Mutations in a minibinder for an Acinetobacter antirestriction protein

The binder covers a largely helical surface of an antirestriction protein from Acinetobacter, where aromatic and aliphatic side chains lie among polar and charged ones. All structures here are computational predictions, and all outcomes come from scoring their interfaces rather than from measurement.

Target sequence: MSVKIDAKLITIGNDQVNLMGDYGIEKINYLDMFKKHQNDEENGHHTTQEMWNFLNQLENYIYYFAGDLAGEQYTGGYWSMDNGFFILNGSDDKKIRLESCFGNPYELSLLEFSIVVNLFALSHLCMWAYENNKSLINSLAVFFSDYVKETMKANEDYLQLEAIYTLID

Starting 75-residue binder: MSDFNFERDDPRYERSLKRMAAIILANEFPDLSSEEAEELADEIAEDWIEENPDARKNPFEDMEDFVKEAIERAR

Structure prediction before any mutation:
Amino acid sequence: MSVKIDAKLITIGNDQVNLMGDYGIEKINYLDMFKKHQNDEENGHHTTQEMWNFLNQLENYIYYFAGDLAGEQYTGGYWSMDNGFFILNGSDDKKIRLESCFGNPYELSLLEFSIVVNLFALSHLCMWAYENNKSLINSLAVFFSDYVKETMKANEDYLQLEAIYTLID
Amino acid sequence: MSDFNFERDDPRYERSLKRMAAIILANEFPDLSSEEAEELADEIAEDWIEENPDARKNPFEDMEDFVKEAIERAR
């Protein structure tokens, strides 16, 4: 399957890129995400250590679930965080095959795989934060998860949404 | 809980320091755009690595002062 998003630049670094071409003038990176989260007075203010801990724990879960879900198909690689979630960079035509809990197979682009991995990682970080009374990390995990879901819906014409929803249960 | 715990040769070491510096810049200097904070963080993290060759040093205690001093010198 060819996803039209593959023709748009999803890049990293200082260049402004988003999943919808000229979506925005500003980059939407993790610093922007933290600012947006803090703008809601109910979320309070974050310490440097708490924000860093959130990112570090999320990154560790990303690597864990990438390997757990994809097995031998995942050989590592560069994950960017310039678009508000972790995106695995690589060849546009690389596919990763995942199976749902019902055994249905899906061939995913690297972007689709990245979305699935982020949603698994954020769900588990949210659960860990709740169990350990880390309310700020819990709130951030929910906020980042909602952002990923909004991004995938905004790109529904270019993504296998049914596959993603089925794979995350 | 995640602690700062990277070997000096780990490619995650520099990336983690850059993120820490960028977060500090965004918090302490809200006039900076996210792009400006990341650009300065790259330079500051490189300087931190040169001045702190022992990768075991916990940066949470010293990095805020280091960032503030770097900004003062650049003005």

Each design mutates the parent sequence, the best binder so far, and is compared with it. Positions always refer to the binder.

1. The mutations are S to F at position 2, R to N at position 15 and F to T at position 60. S2 grazes the target, R15 forms a salt bridge with target E59 and a hydrogen bond with Y63, and F60 rests on target Q49 and W52. Predicted binding is essentially unchanged, and the parent stays. F2 lies against target N53 and N56, and T60 hydrogen-bonds to target Q49, perhaps offsetting the contacts lost at position 15.

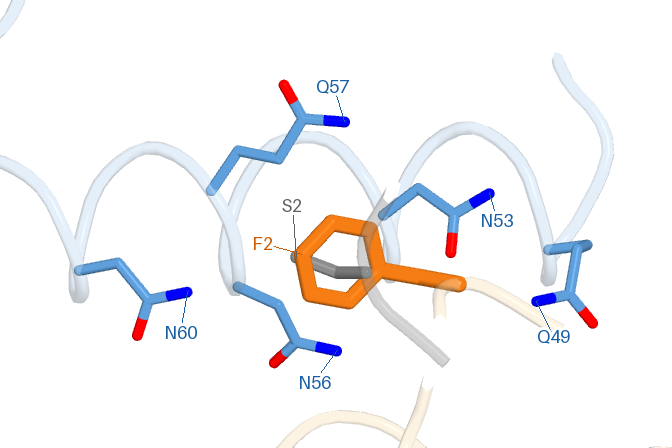
S to F at position 2, with the old side chain gray, the new one orange, and target residues including N53 and N56 blue. In every panel, a dashed line is a polar contact in that particular model; some don't hold up in repeat predictions, and the text doesn't count them.

2. This design changes D to E at position 3, M to A at position 20 and N to D at position 27. D3 grazes target W52, M20 packs against it, and N27 hydrogen-bonds to target T48. The score is about level, so nothing is kept. A20 still meets target W52 and D27 touches target T48, which may explain the tolerance.

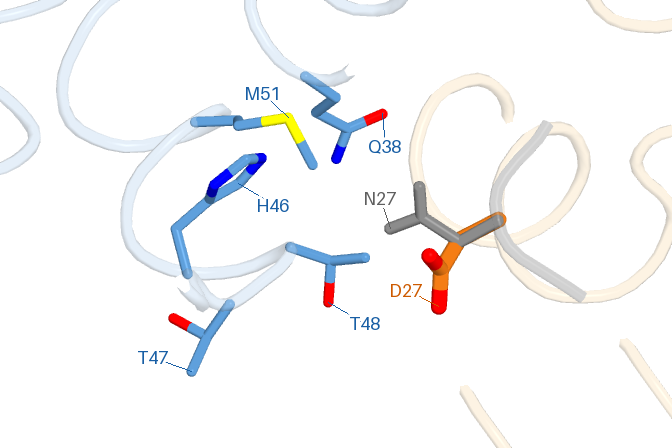
N to D at position 27, near target Q38, T48 and M51.

3. The changes are A to Y at position 22, which sits against target L31, and E to L at position 39, which has no stable contact. Predicted binding is greatly reduced. The binder cannot be placed reliably, so the cause is uncertain, but tyrosine may not fit the space alanine occupies.

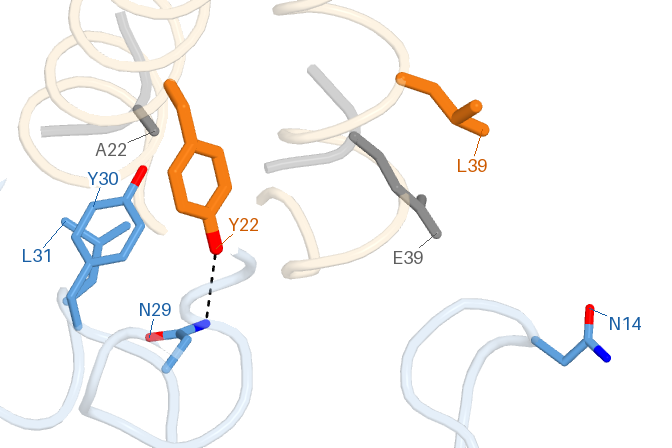
A to Y at position 22 and E to L at position 39, with target N29, Y30 and L31.

4. Here S goes to T at position 2, A to E at position 22 and A to M at position 26. S2 skims the target, A22 rests on target L31, and A26 just reaches target L31 and K35. The design is inferior by the score. M26 packs against target L31, F34, K35 and M51, and E22 hydrogen-bonds to target Y30, while binder N27 loses its bond to target T48. The cost of placing a carboxylate against nonpolar target L31 may outweigh the added packing.

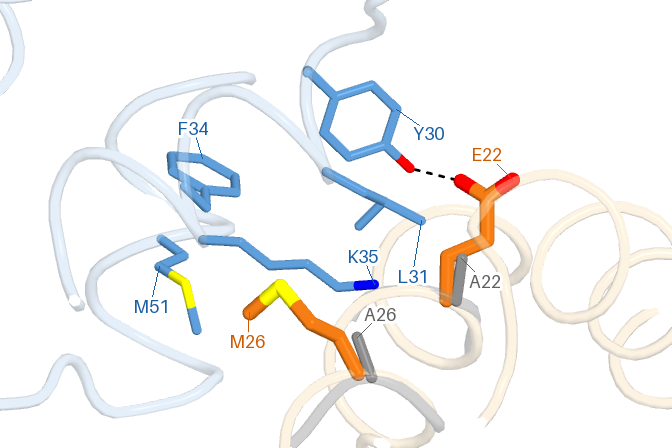
A to M at position 26 and A to E at position 22, with target Y30, L31 and F34.

5. The design pairs I to L at position 23 with S to R at position 34. I23 nestles among target Y30, F34, T48, M51 and W52, and S34 touches target L31 and hydrogen-bonds to D32. A much weaker binder is expected. L23 trades target T48 for L31, while R34 reaches target K27 and N29 and forms a salt bridge with D32. These contacts do not explain the loss.

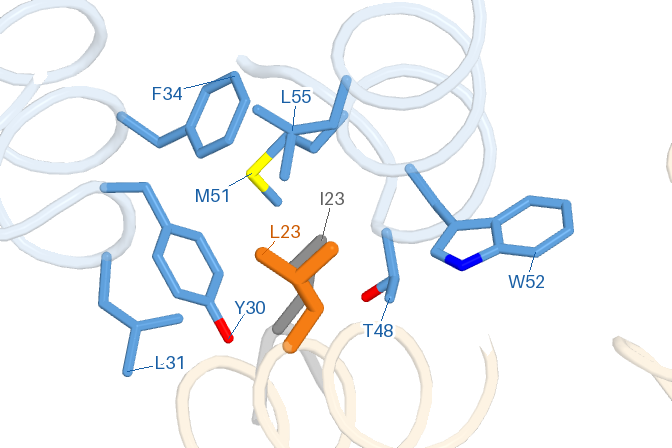
I to L at position 23, among target Y30, F34, M51 and W52.

6. The mutations are M to N at position 1, A to M at position 26 and E to Q at position 38. M1 and A26 make only glancing contacts, and E38 hydrogen-bonds to target N29 but lies near the like charge of target D82. Predicted binding is improved, and this becomes the parent sequence. M26 covers target L31, F34, K35 and M51, binder Q38 hydrogen-bonds to target Y30, and binder N1 has no stable contact. Fuller nonpolar packing and relief of charge repulsion are both plausible causes.

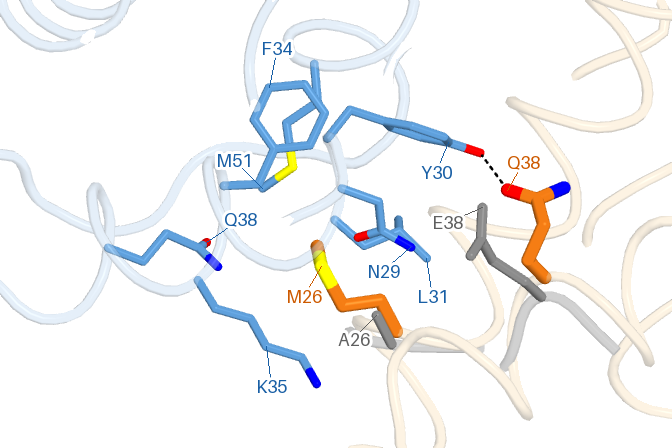
A to M at position 26 and E to Q at position 38, with target Y30, L31, F34 and M51.

7. This design changes I to L at position 23, N to E at position 27 and D to A at position 65. I23 contacts target F34, T48, M51 and W52, N27 hydrogen-bonds to target T48, and D65 has no lasting contact. The set is computed to be about neutral and is dropped. L23 keeps those partners and adds target L31, and E27 touches target T48 without the bond, suggesting that the packing largely survives.

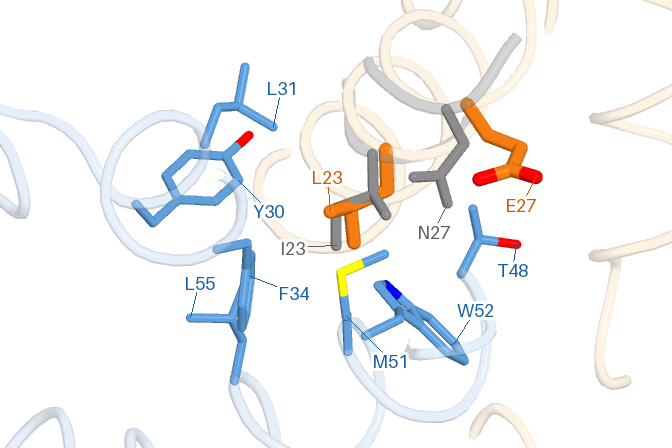
I to L at position 23 and N to E at position 27, with target F34, T48 and W52.

8. The changes are I to L at position 23, in the same nonpolar cluster, and F to Y at position 66, which has no stable target contact. Predicted binding is about the same, and the parent remains. L23 gains target Y30 and L31 but leaves T48, and Y66 stays off the interface. Leucine's tolerance here points to R34 as the likelier liability in design 5.

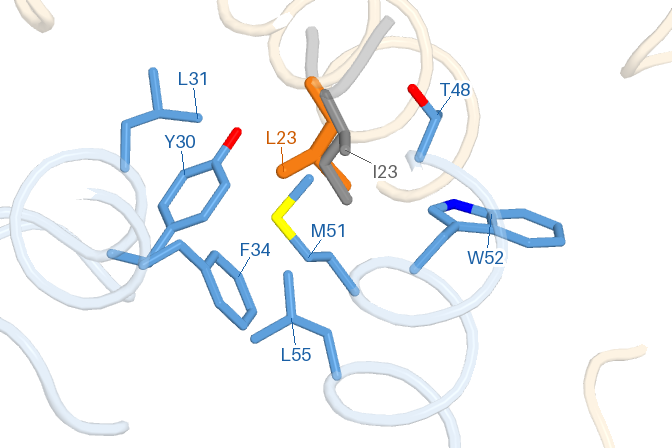
I to L at position 23, with target Y30, L31, T48 and W52.

9. Here F goes to M at position 6, R to H at position 15 and A to F at position 37. In this parent F6 has no stable contact, R15 bonds to target E59 and Y63, and A37 grazes target L31. The design is far inferior by the score. H15 loses both bonds, F37 meets target L31, and binder Q38 stops packing against target Y30. The missing salt bridge or crowding by the new ring could be responsible.

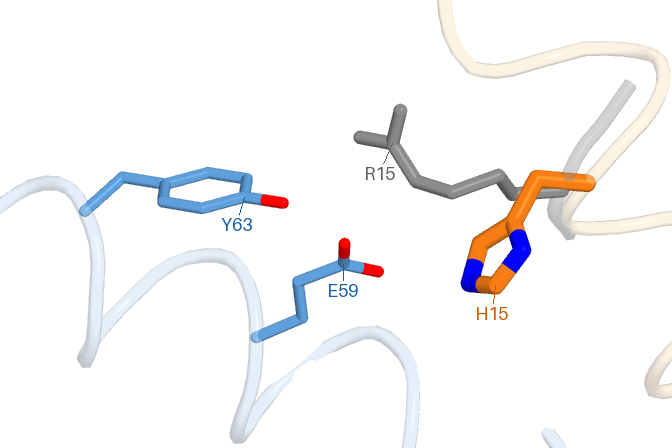
R to H at position 15, with target E59 and Y63.

10. The mutations are R to V at position 12, which hydrogen-bonds to target N60, and A to Y at position 37, which grazes target L31. They are computed to be strongly unfavorable. V12 loses contact, and Y37 lies on target L31 and K35, while binder S34 and Q38 lose their packing. An aromatic ring may displace its neighbors, though the lost hydrogen bond could also matter.

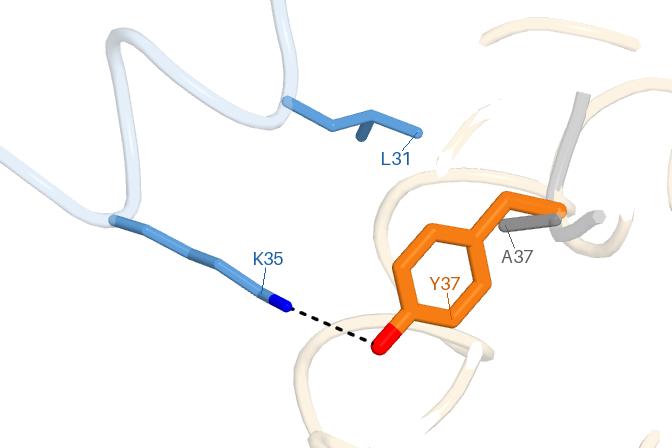
A to Y at position 37, with target L31 and K35.

11. This design changes M to L at position 26, A to I at position 37 and F to M at position 60. M26 covers target L31, F34, K35 and M51, A37 grazes target L31, and F60 rests on target T48 and Q49. Predicted binding is stronger, and all three are carried forward. L26 gives up only target M51, I37 packs against target L31, and M60 adds target W52. Binder N27 gains a hydrogen bond to target Q38, while binder Q38 leaves target Y30. The new side chains probably fit this nonpolar surface more closely.

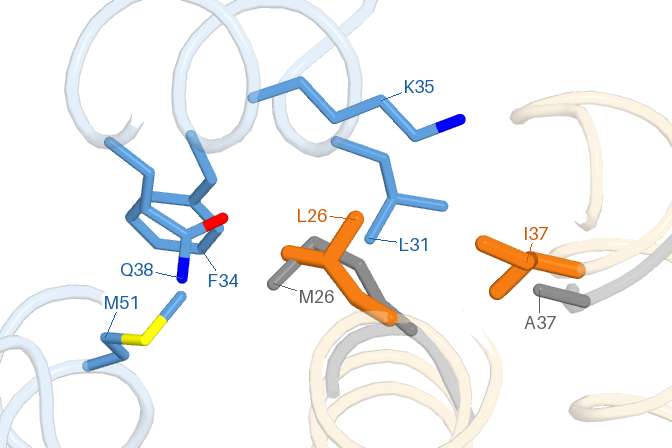
M to L at position 26 and A to I at position 37, with target L31, F34 and K35.

12. The changes are L to M at position 26, which touches target L31, F34 and K35, and M to F at position 60, which touches target T48, Q49 and W52. Predicted binding is reduced. M26 regains target M51, but F60 only brushes target T48, and binder N27 loses its bond to target Q38. Since I37 remains, the L26 and M60 pair evidently contributed to design 11.

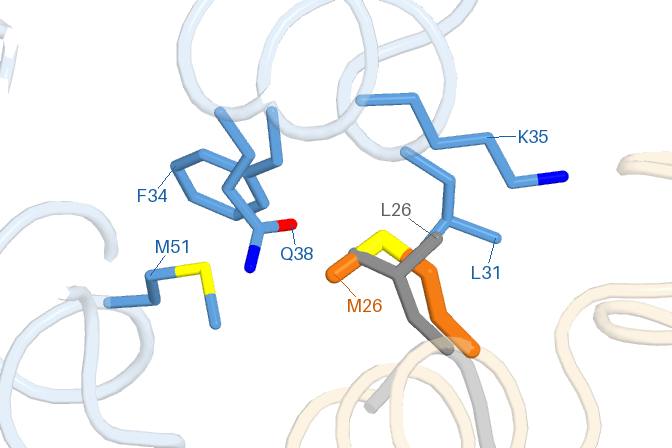
L to M at position 26, with target F34, Q38 and M51.

13. Here L goes to R at position 26, on target L31, F34 and K35, and E to R at position 35, which has no stable contact. The design is expected to be a much weaker binder. The binder shifts, and R26 forms salt bridges with target D22 and E26, while R35 finds no partner. The charge probably suits the nonpolar patch poorly and favors a different placement.

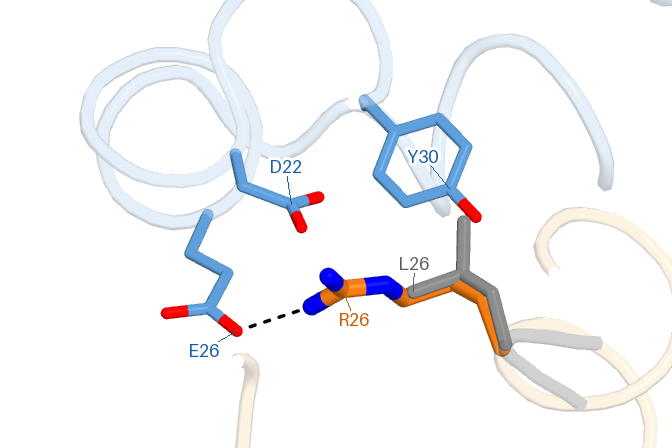
L to R at position 26, with the old binder laid onto the new pose near target D22, E26 and Y30.

14. The mutations are M to L at position 20, which lies against target W52, and F to Y at position 66, off the interface. The design is superior by the score and becomes the parent sequence. L20 still meets target W52, now joined by binder P59, and Y66 has no stable contact. Leucine may seat the tryptophan ring better, although its effect is not isolated.

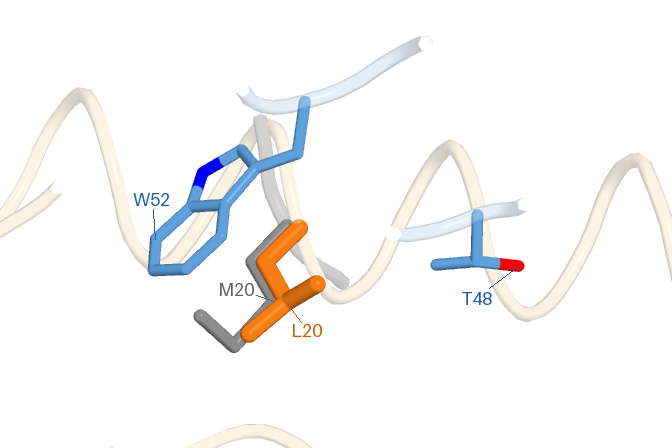
M to L at position 20, with target T48 and W52.

15. This design changes L to A at positions 20 and 26, and E to L at position 64. L20 contacts target W52, L26 contacts target F34 and K35, and E64 skims target T48. Predicted binding is weaker. In a shifted pose, A20 still touches target W52, A26 meets only target L31, L64 has no stable contact, and binder N27 loses both hydrogen bonds. The smaller side chains likely leave the interface underfilled.

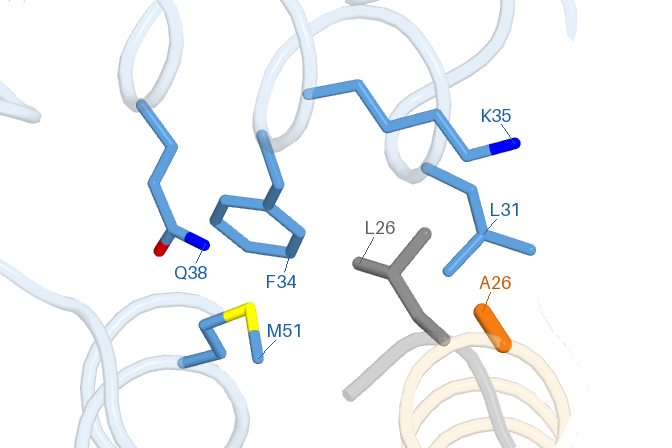
L to A at position 26, with target L31, F34 and K35.

16. The changes are R to V at position 15, L to V at position 26 and M to H at position 60. R15 bonds to target E59 and Y63, L26 rests on target F34 and K35, and M60 spans target T48, Q49 and W52. Predicted binding is sharply reduced. H60 keeps those contacts and hydrogen-bonds to the backbone of target Q49, but V15 loses both partners and V26 loses target F34. The short valines are the likelier cause.

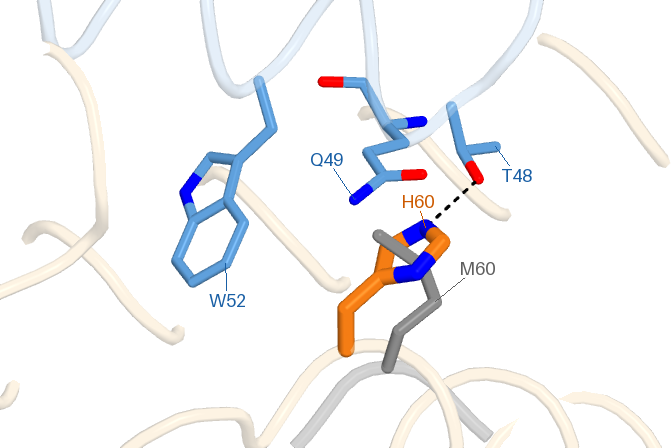
M to H at position 60, with target T48, Q49 and W52.

17. Here I goes to S at position 23, among target F34, T48, M51 and W52, and E to D at position 64, which skims target T48. The pair is computed to be highly unfavorable. No reliable placement emerges, plausibly because small, polar serine removes a central hydrophobic anchor.

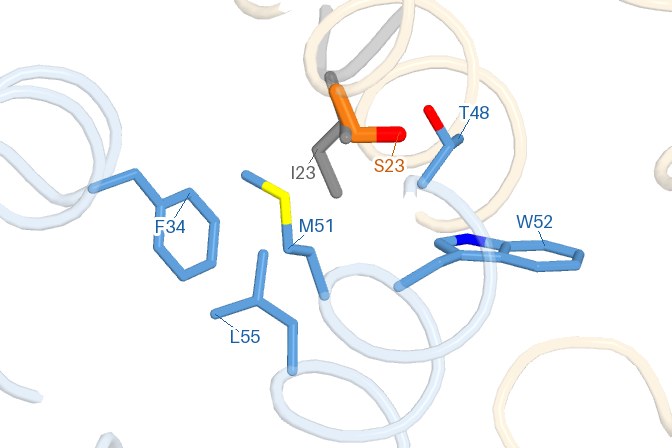
I to S at position 23, with the variant laid onto the earlier pose near target F34, M51 and W52.

18. The mutations are L to A at position 20, I to L at position 23 and N to E at position 27. L20 contacts target W52, I23 fills the nonpolar cluster, and N27 hydrogen-bonds to target Q38 and T48. Predicted binding is much weaker. L23 and E27 both hydrogen-bond to target T48, and A20 still touches target W52, but binder S16 loses its bonds to target W52 and N56. Each new residue was tolerated in design 2 or 7, so the loss may reflect the removal of L20 or the combination in this parent.

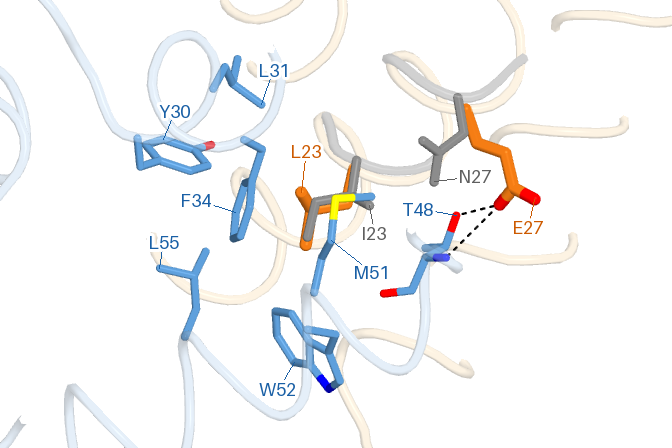
I to L at position 23 and N to E at position 27, with target T48, M51 and W52.

Design 14 is the best overall, far superior to the start by the score, with a confidently predicted interface. It carries the mutations of designs 6, 11 and 14, leaving binder N1, L20, L26, I37, Q38, M60 and Y66 as the differences from the start.

Final sequence: NSDFNFERDDPRYERSLKRLAAIILLNEFPDLSSEEIQELADEIAEDWIEENPDARKNPMEDMEDYVKEAIERAR

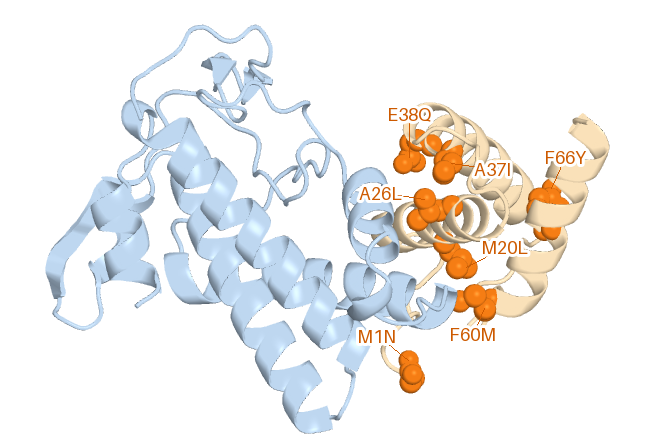
The final complex, with the target pale blue, the binder pale orange, and side chains that differ from the start as orange spheres.

The predictions favor a binder that covers target L31, F34, M51 and W52 with medium-sized nonpolar side chains: isoleucine at position 23 (leucine is sometimes tolerated), leucine at 20 and 26, isoleucine at 37 and methionine at 60, with a small alanine at 22. Around this core they favor keeping polar links from R15 and R19 to target E59, R12 to target N60, S16 to target W52 and N56, N27 to target Q38 and T48, and S34 to target D32. Mutations came in groups, so individual preferences are inferred, but the predictions argue against bulk or charge at 22, serine at 23, arginine at 26 or 34, short side chains at 26 and aromatic rings at 37. Replacing L20 with alanine also appears unfavorable, as does giving up R15 without compensating contacts.